# Mutating a minibinder against a Glutamicibacter helicase

The target is a helicase from Glutamicibacter, or possibly one domain of it.

Target sequence: MNASLHTVAIGGLSRSALKSKLRDRGIQLNDFANQLVLHPVFNNVQAPIVKHFAIRRLADLGLNDGASLSEVFSAAQRHHLSLCPVTAGPYLRLAYTNQPMSKHSVLNVGKAPNSSLTVASVALGDDEFPKGFYLRTVDDQQWLRGYRCTDEHLFSADDHFIFLAAS

Starting minibinder sequence: SDEGFTPDERDIVDELEERLEEFREENGVSAEELEERMRRFMRLVRLGIRFLKLIWGGSFTPEDFEQLRKEFEKFIRELEEELRRR

Here is the predicted structure of the unmutated complex.
Amino acid sequence: MNASLHTVAIGGLSRSALKSKLRDRGIQLNDFANQLVLHPVFNNVQAPIVKHFAIRRLADLGLNDGASLSEVFSAAQRHHLSLCPVTAGPYLRLAYTNQPMSKHSVLNVGKAPNSSLTVASVALGDDEFPKGFYLRTVDDQQWLRGYRCTDEHLFSADDHFIFLAAS
Amino acid sequence: SDEGFTPDERDIVDELEERLEEFREENGVSAEELEERMRRFMRLVRLGIRFLKLIWGGSFTPEDFEQLRKEFEKFIRELEEELRRR
């Protein structure tokens, strides 16, 4: 795990500047990530600010039998972790330069792709709109991806989420 | 319906189902337990493709197809071993 993910500067870049940096690094976006980047939350560029992030496996939050997204967020709150701003996703992707390649079996239904990191963020819309970003590297290709779910979906105890550390 | 499957994803599902039918015919498989294991395997394949698309916004890569074929070959070997025990 790259220690630089613990402390990352977010903000300061327009939507177009973020997309240019992602493109220059050869980072691809799936359709859900493109939808997220087009959301109005990216219209107002905030001044850069350093944030402290925490990566947790759901089992380490006491979720040994899997959990819905709302249960994940409740457990995080009990562990003094906060949700990330959705806008943090691209900055986290740019900072995470050595993510291991994902090797995933589609027969592991419901589990996040192996070695992926899901960015825990407040929903921007209903269940048809992507819930937030996740980070994956496959075939030496880094991805900034979005995911979408309802609360009927159960994340695996082995899944990893990124939160803001309590400030 | 196979809504949301790419042609390549549909092709591999059809390929695996055809290979299961051939296995069934060649080995005289009639035991309900083995039939249910074959059906369950294909349910997991279809669900896995759907979950990758619907939740994780992805599609099969060439590596994903290769991994699925390896898992299918392992499954077939397990069925062959079970048939020898019967």
């Amino acid at each position: 795990m790259n220690a630089s993910l613990h402390t990352v500067a977010i903000g300061g870049l327009s939507r177009s500047a973020l997309k240019s940096k992602l493109r220059d690094r050869g980072i691809q976006l799936n359709d859900f990530a493109n939808q997220l980047v087009l959301h109005p939350v990216f219209n107002n560029v905030q001044a850069p600010i350093v944030k402290h992030f925490a990566i947790r496996r759901l089992a380490d939050l006491g979720l040994n039998d899997g959990a819905s997204l709302s249960e994940v967020f409740s457990a995080a709150q009990r562990h003094h972790l906060s949700l990330c701003p959705v806008t943090a996703g691209p900055y986290l992707r740019l900072a995470y330069t050595n993510q291991p390649m994902s090797k995933h079996s589609v027969l592991n239904v419901g589990k996040a792709p192996n070695s992926s990191l899901t960015v825990a963020s407040v929903a921007l819309g209903d269940d048809e709109f992507p819930k937030g970003f996740y980070l994956r590297t496959v075939d030496d290709q880094q991805w900034l991806r979005g995911y979408r779910c309802t609360d009927e979906h159960l994340f695996s105890a082995d899944d990893h989420f990124i939160f803001l550390a309590a400030s | 319906s196979d809504e949301g499957f790419t042609p390549d994803e549909r092709d591999i599902v059809d390929e695996l189902e055809e290979r299961l039918e051939e296995f069934r015919e060649e080995n005289g498989v009639s035991a309900e337990e083995l039939e249910e294991r074959m059906r369950r395997f294909m349910r997991l394949v279809r669900l896995g493709i759907r979950f990758l698309k619907l939740i994780w916004g992805g599609s099969f890569t060439p590596e994903d197809f290769e991994q699925l074929r390896k898992e299918f070959e392992k499954f077939i070997r397990e069925l062959e071993e079970e048939l020898r025990r019967r």

All structures and binding outcomes here are predicted, and none come from measurement.

## Gly48Tyr

With Gly48Tyr, the binder is predicted to bind much worse than the starting design. Gly48, in the binder's second helix, only grazes target Val106 and Val109, and the tyrosine variant cannot be placed reliably on the target. Glycine's lack of a side chain probably lets the helix approach this target loop, leaving little room for a ring. The starting design stays.

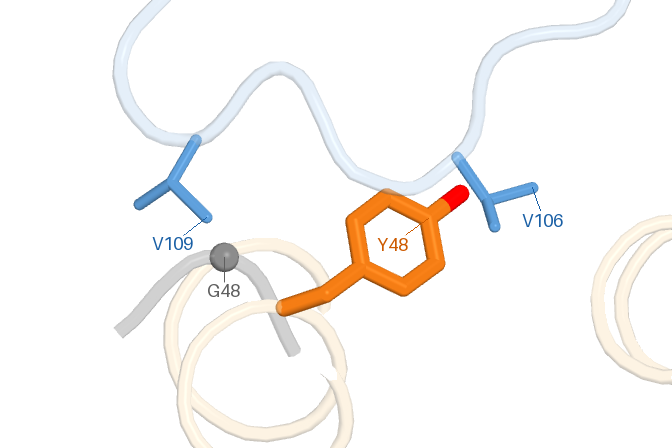
Gly48Tyr beside target Val106 and Val109, with the old side chain in gray, the new one in orange and target residues in blue. These views use one predicted model apiece and draw its polar contacts as dashes; the text counts only contacts that most of the models share.

## Trp56Leu/Glu71Thr

Trp56Leu/Glu71Thr is also predicted to bind much worse and is dropped. Binder Trp56, in the second helix, nestles against target Ala112, Pro113, Tyr134, Tyr147 and Phe155, while its backbone hydrogen-bonds to Asn30 and Tyr134. Binder Glu71, in the third helix, hydrogen-bonds to target Ser105 and rests on Leu107. The variant has no dependable bound arrangement. Leucine plausibly cannot fill the tryptophan's aromatic niche, though the mutations are not tested separately.

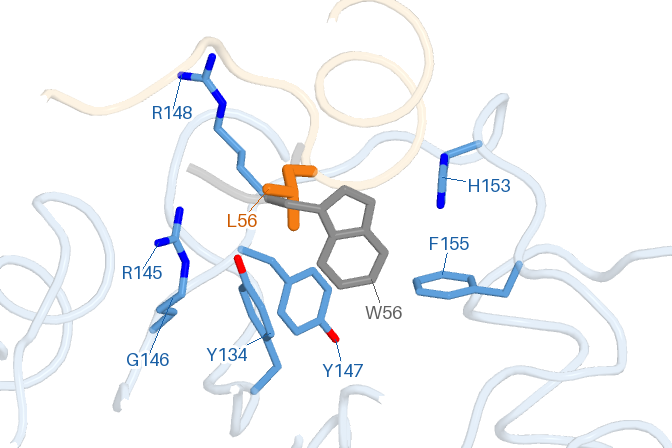
Trp56Leu among target residues including Tyr134, Tyr147 and Phe155.

## Leu47Tyr

Leu47Tyr leaves predicted binding about the same. Both side chains lie against target Val109 from the second helix, suggesting that a ring serves this nonpolar contact without adding much. Leucine is retained.

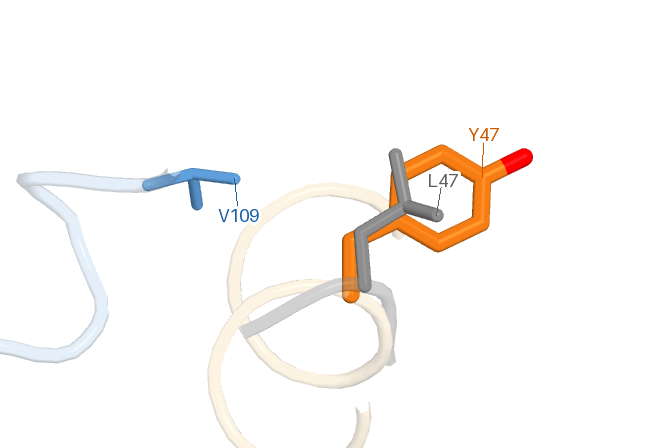
Leu47Tyr next to target Val109.

## Leu54Glu/Pro62Lys

Together, Leu54Glu/Pro62Lys give a variant predicted to bind better, which becomes the best design so far. Binder position 54, in the second helix, skims target Phe32 and Arg148 before and after. In the third helix, Lys62 brushes target Asp139, where proline had no lasting contact. Binder Glu63 now also leans on target Asp139, and binder Glu71 on target Ser105. Each new charge lies near an opposite one, which may help, but neither mutation can be credited alone.

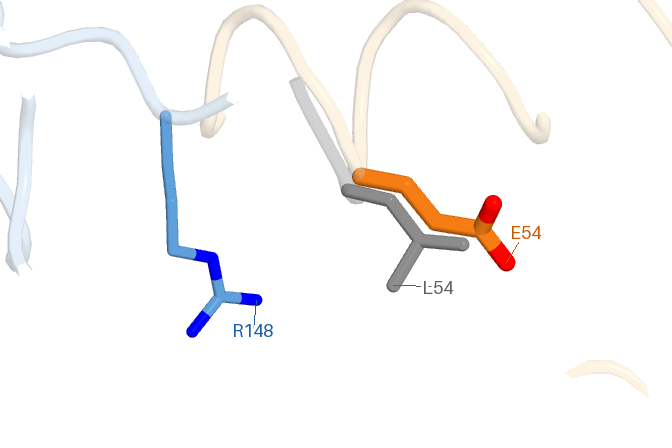
Leu54Glu near target Arg148.

## Leu16Val/Phe60Leu

Adding Leu16Val/Phe60Leu improves predicted binding again, and both mutations carry forward. Position 16, in the binder's first helix, has no persistent target contact with either side chain. In the loop after the second helix, binder Phe60 rests on target Val106, which leucine hardly reaches. The packing just gained by binder Glu63 and Glu71 also disappears, so the contacts do not explain the improvement.

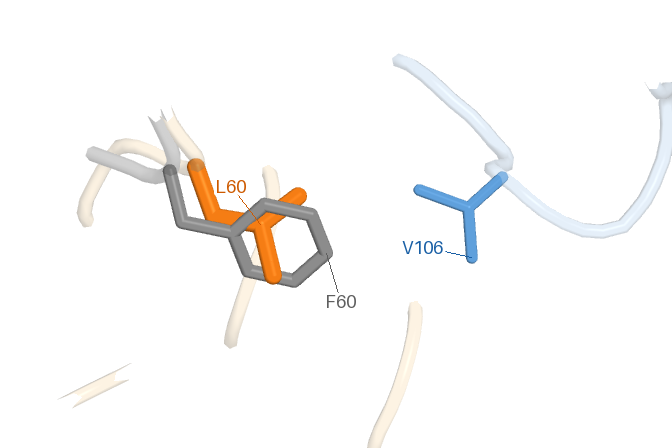
Phe60Leu beside target Val106.

## Glu71Pro

The Glu71Pro variant is predicted to bind much worse and is set aside. Proline still touches target Leu107 but loses the hydrogen bond to Ser105. New contacts, from binder Gln67 to target Lys103 and His104 and from binder Leu68 to target Leu107, do not compensate. Proline also lacks the backbone NH that helices depend on, so it may distort the third helix.

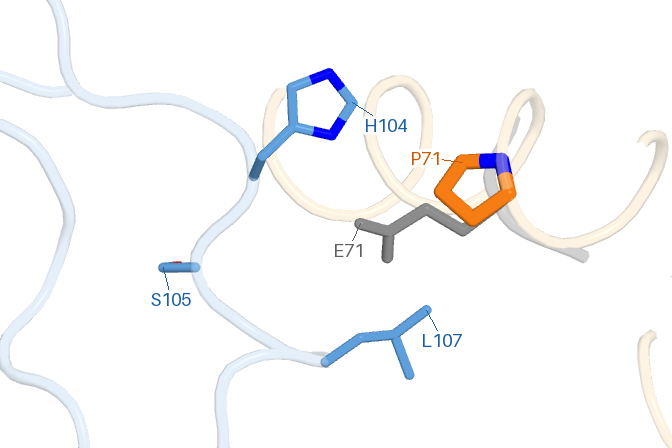
Glu71Pro with target His104, Ser105 and Leu107.

## Thr61Gly/Glu71Gln

Predicted binding holds roughly steady with Thr61Gly/Glu71Gln, and neither is kept. In the binder's loop, Thr61 lies against target Val138 and Asp139, whereas glycine merely grazes Asp139. Binder Gln71 preserves both the hydrogen bond to target Ser105 and the contact with Leu107. This suggests that position 71 can do without its charge if the side chain remains long and polar.

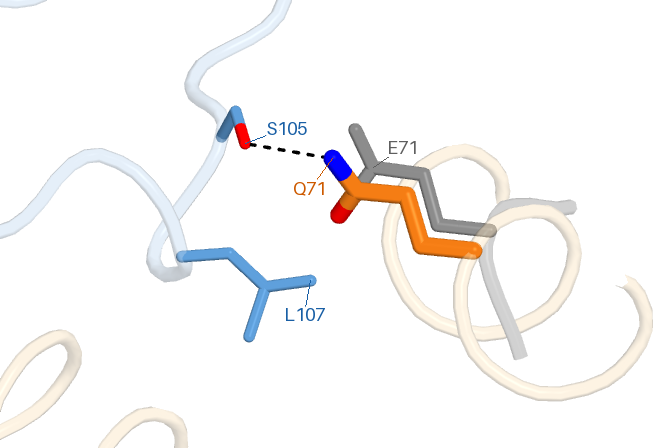
Glu71Gln with target Ser105 and Leu107.

## Ile55Trp/Leu60Trp

Ile55Trp/Leu60Trp is predicted to bind much worse than the best design so far and is discarded. Binder Ile55, in the second helix, sits against target Cys149 and His153 and shares a backbone hydrogen bond with Arg148, while binder Leu60 just reaches target Val106. With both tryptophans, no convincing complex emerges. Crowding is a likely cause, and it could arise at either position.

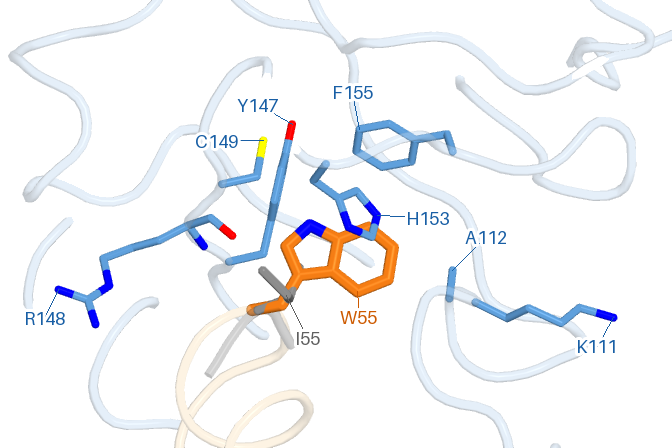
Ile55Trp among target residues including Arg148, Cys149 and His153.

## Glu63Ser

Glu63Ser yields a binder predicted to bind better, now the best design so far. Glu63, in the third helix, touches target Met101 but holds its negative charge close to that of target Asp139. Serine instead hydrogen-bonds to Asp139 through both side chain and backbone, and binder Thr61 gains a hydrogen bond to the same aspartate. The benefit probably comes from exchanging a repulsive charge for a small hydrogen-bond donor.

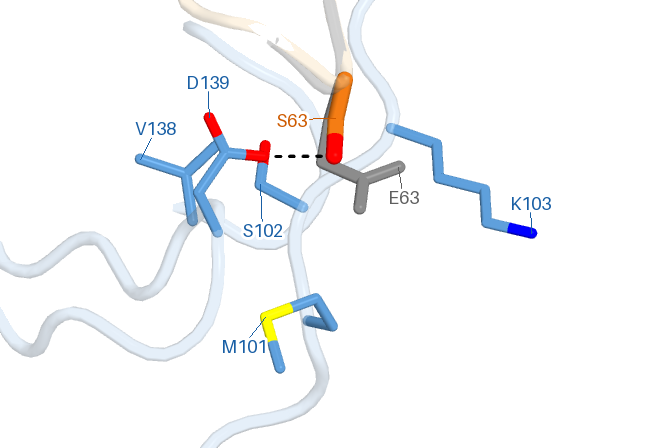
Glu63Ser with target residues including Met101, Val138 and Asp139.

## Phe51Leu/Ile55Val

With Phe51Leu/Ile55Val, the design is predicted to bind about as well, and the pair is not adopted. Binder Phe51, in the second helix, covers target Val109, Gly110 and His153, while leucine only skims the first two. Binder Val55 loses target Cys149 but keeps His153 and the backbone bond to Arg148. Some of this packing therefore seems dispensable.

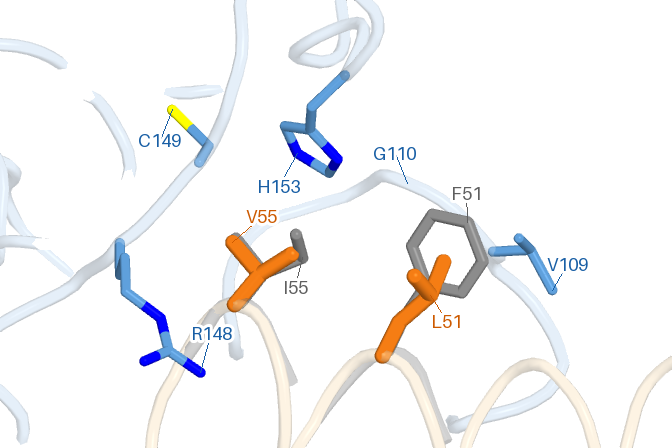
Phe51Leu and Ile55Val with target Val109, Gly110, Arg148, Cys149 and His153.

## Leu44Phe/Gly48Ala

Leu44Phe/Gly48Ala makes predicted binding much worse, so both are left behind. In the second helix, binder Leu44 contacts target Val109, and phenylalanine adds Leu107. Binder Ala48, like glycine, grazes target Val106 and Val109. The losses appear elsewhere: binder Phe41 leaves target Leu107, and target Asp139 loses its hydrogen bonds to binder Thr61 and the Ser63 backbone. Extra bulk at either position may shift the whole binder, which would fit the Gly48Tyr result.

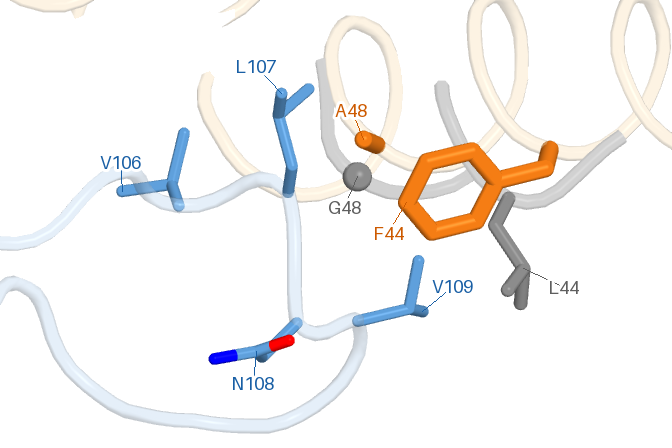
Leu44Phe and Gly48Ala along target Val106, Leu107, Asn108 and Val109.

## Asp64Leu

On its own, Asp64Leu gives a variant predicted to bind much worse. Asp64, in the binder's third helix, forms a salt bridge with target Arg136, and with leucine the binder's placement becomes uncertain. A nonpolar side chain cannot balance arginine's charge, so the salt bridge appears to be an anchor. Aspartate stays.

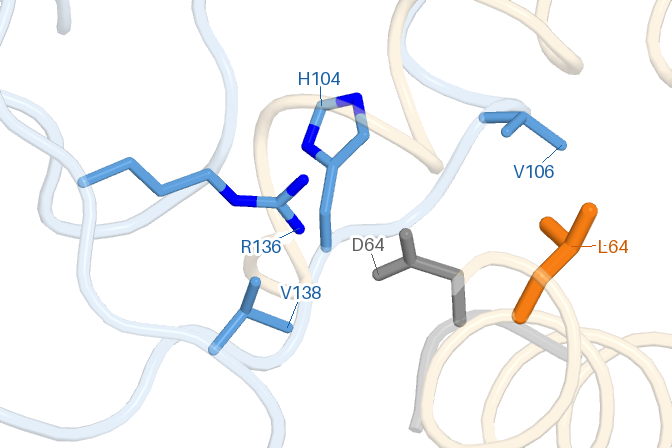
Asp64Leu, laid onto the earlier design's pose, with target His104, Val106, Arg136 and Val138.

## Phe41Tyr/Phe51Leu

Phe41Tyr/Phe51Leu has little effect on predicted binding and is not carried forward. In the second helix, binder Tyr41 meets target Leu107 just as phenylalanine does. Binder Leu51 keeps target Val109 but gives up Gly110 and His153, while binder Trp56 picks up target Lys111. The added hydroxyl seems tolerated, as does, once again, a smaller residue at position 51.

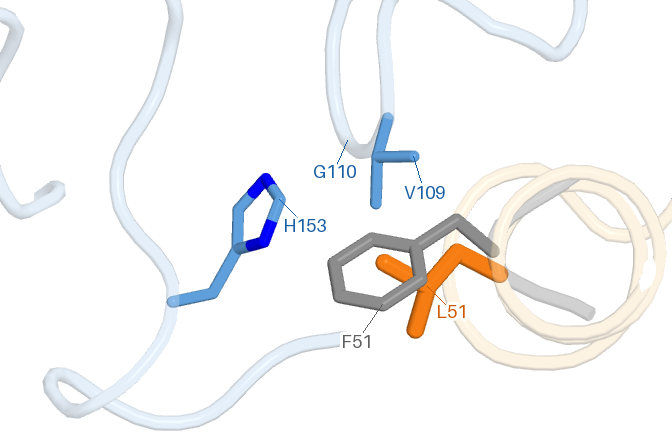
Phe51Leu with target Val109, Gly110 and His153.

## Phe51Gln

The Phe51Gln variant is predicted to bind about as well as the best design so far. Glutamine trades the ring's packing against target Val109, Gly110 and His153 for a hydrogen bond to the Gly110 backbone, and binder Leu44 loses touch with target Val109. The bond may offset these losses, or position 51 may simply contribute little, as the leucine variants also suggest. Phenylalanine remains.

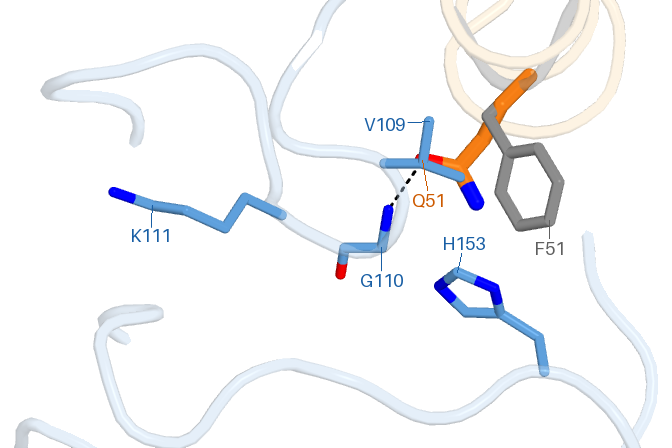
Phe51Gln with target Val109, Gly110, Lys111 and His153.

## Leu34Ile/Thr61Ala

Leu34Ile/Thr61Ala is predicted to bind better, and both mutations are kept. Binder position 34, in the second helix, makes no sustained target contact in either form. Binder Ala61 still rests on target Val138 but lacks threonine's hydrogen bond to Asp139. That bond seems unnecessary, although the contacts reveal neither why the variant improves nor which mutation is responsible.

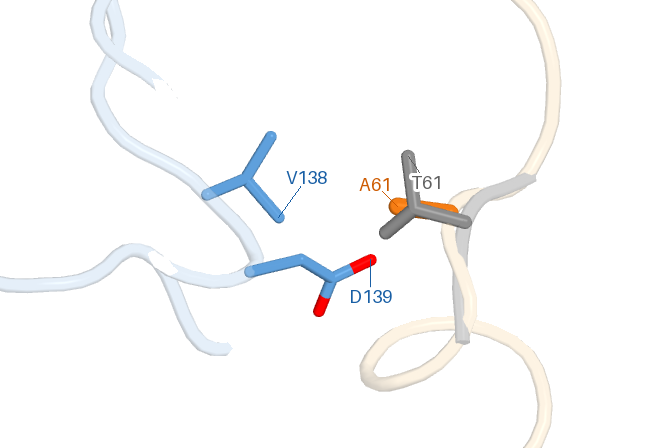
Thr61Ala beside target Val138 and Asp139.

## Leu52Met

After Leu52Met, predicted binding is essentially unchanged, so leucine stays. Methionine reaches from the second helix to settle against target Pro113, which leucine only brushes. Binder Leu60 and Leu68 also gain packing against target Val106 and Leu107, respectively. Added contact does not always improve a prediction.

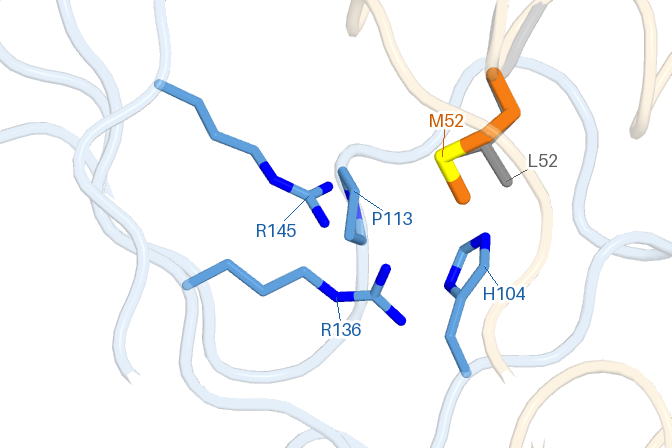
Leu52Met with target His104, Pro113, Arg136 and Arg145.

## The final design

The best design overall carries Leu16Val/Leu34Ile/Leu54Glu/Phe60Leu/Thr61Ala/Pro62Lys/Glu63Ser. It is predicted to bind much better than the starting design, and its interface is modelled with confidence.

Final sequence: SDEGFTPDERDIVDEVEERLEEFREENGVSAEEIEERMRRFMRLVRLGIRFLKEIWGGSLAKSDFEQLRKEFEKFIRELEEELRRR

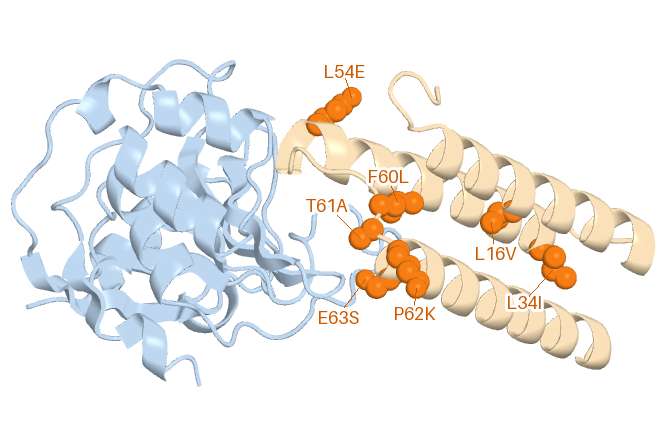
The final complex, with the target in pale blue, the binder in pale orange and side chains that differ from the start as orange spheres.

## What this target wants from a binder

Along the binder's second helix, the predictions favor a closely fitted nonpolar face. Trp56 lies among target Ala112, Pro113, Tyr134, Tyr147 and Phe155, beside a branched isoleucine or valine at binder position 55. The backbone of binder residues 55 to 57 adds hydrogen bonds to target Arg148, Tyr134 and Asn30. Binder positions facing target Leu107, Val109 and Gly110 offer more choice: phenylalanine or tyrosine at 41, leucine or tyrosine at 47, and phenylalanine, leucine or glutamine at 51.

Along the third helix, they favor matched polar groups: binder Ser63 for target Asp139, binder Asp64 for target Arg136, and glutamate or glutamine at binder position 71 for target Ser105. In the binder's preceding loop, Ala61 is enough to contact target Val138.

The predictions argue against a negative charge at binder position 63, a nonpolar residue at 64, proline at 71 and a bulky replacement for Gly48. Shrinking Trp56 or enlarging positions 44, 55 and 60 to the aromatics tried also looks risky, although that evidence comes only from paired mutations.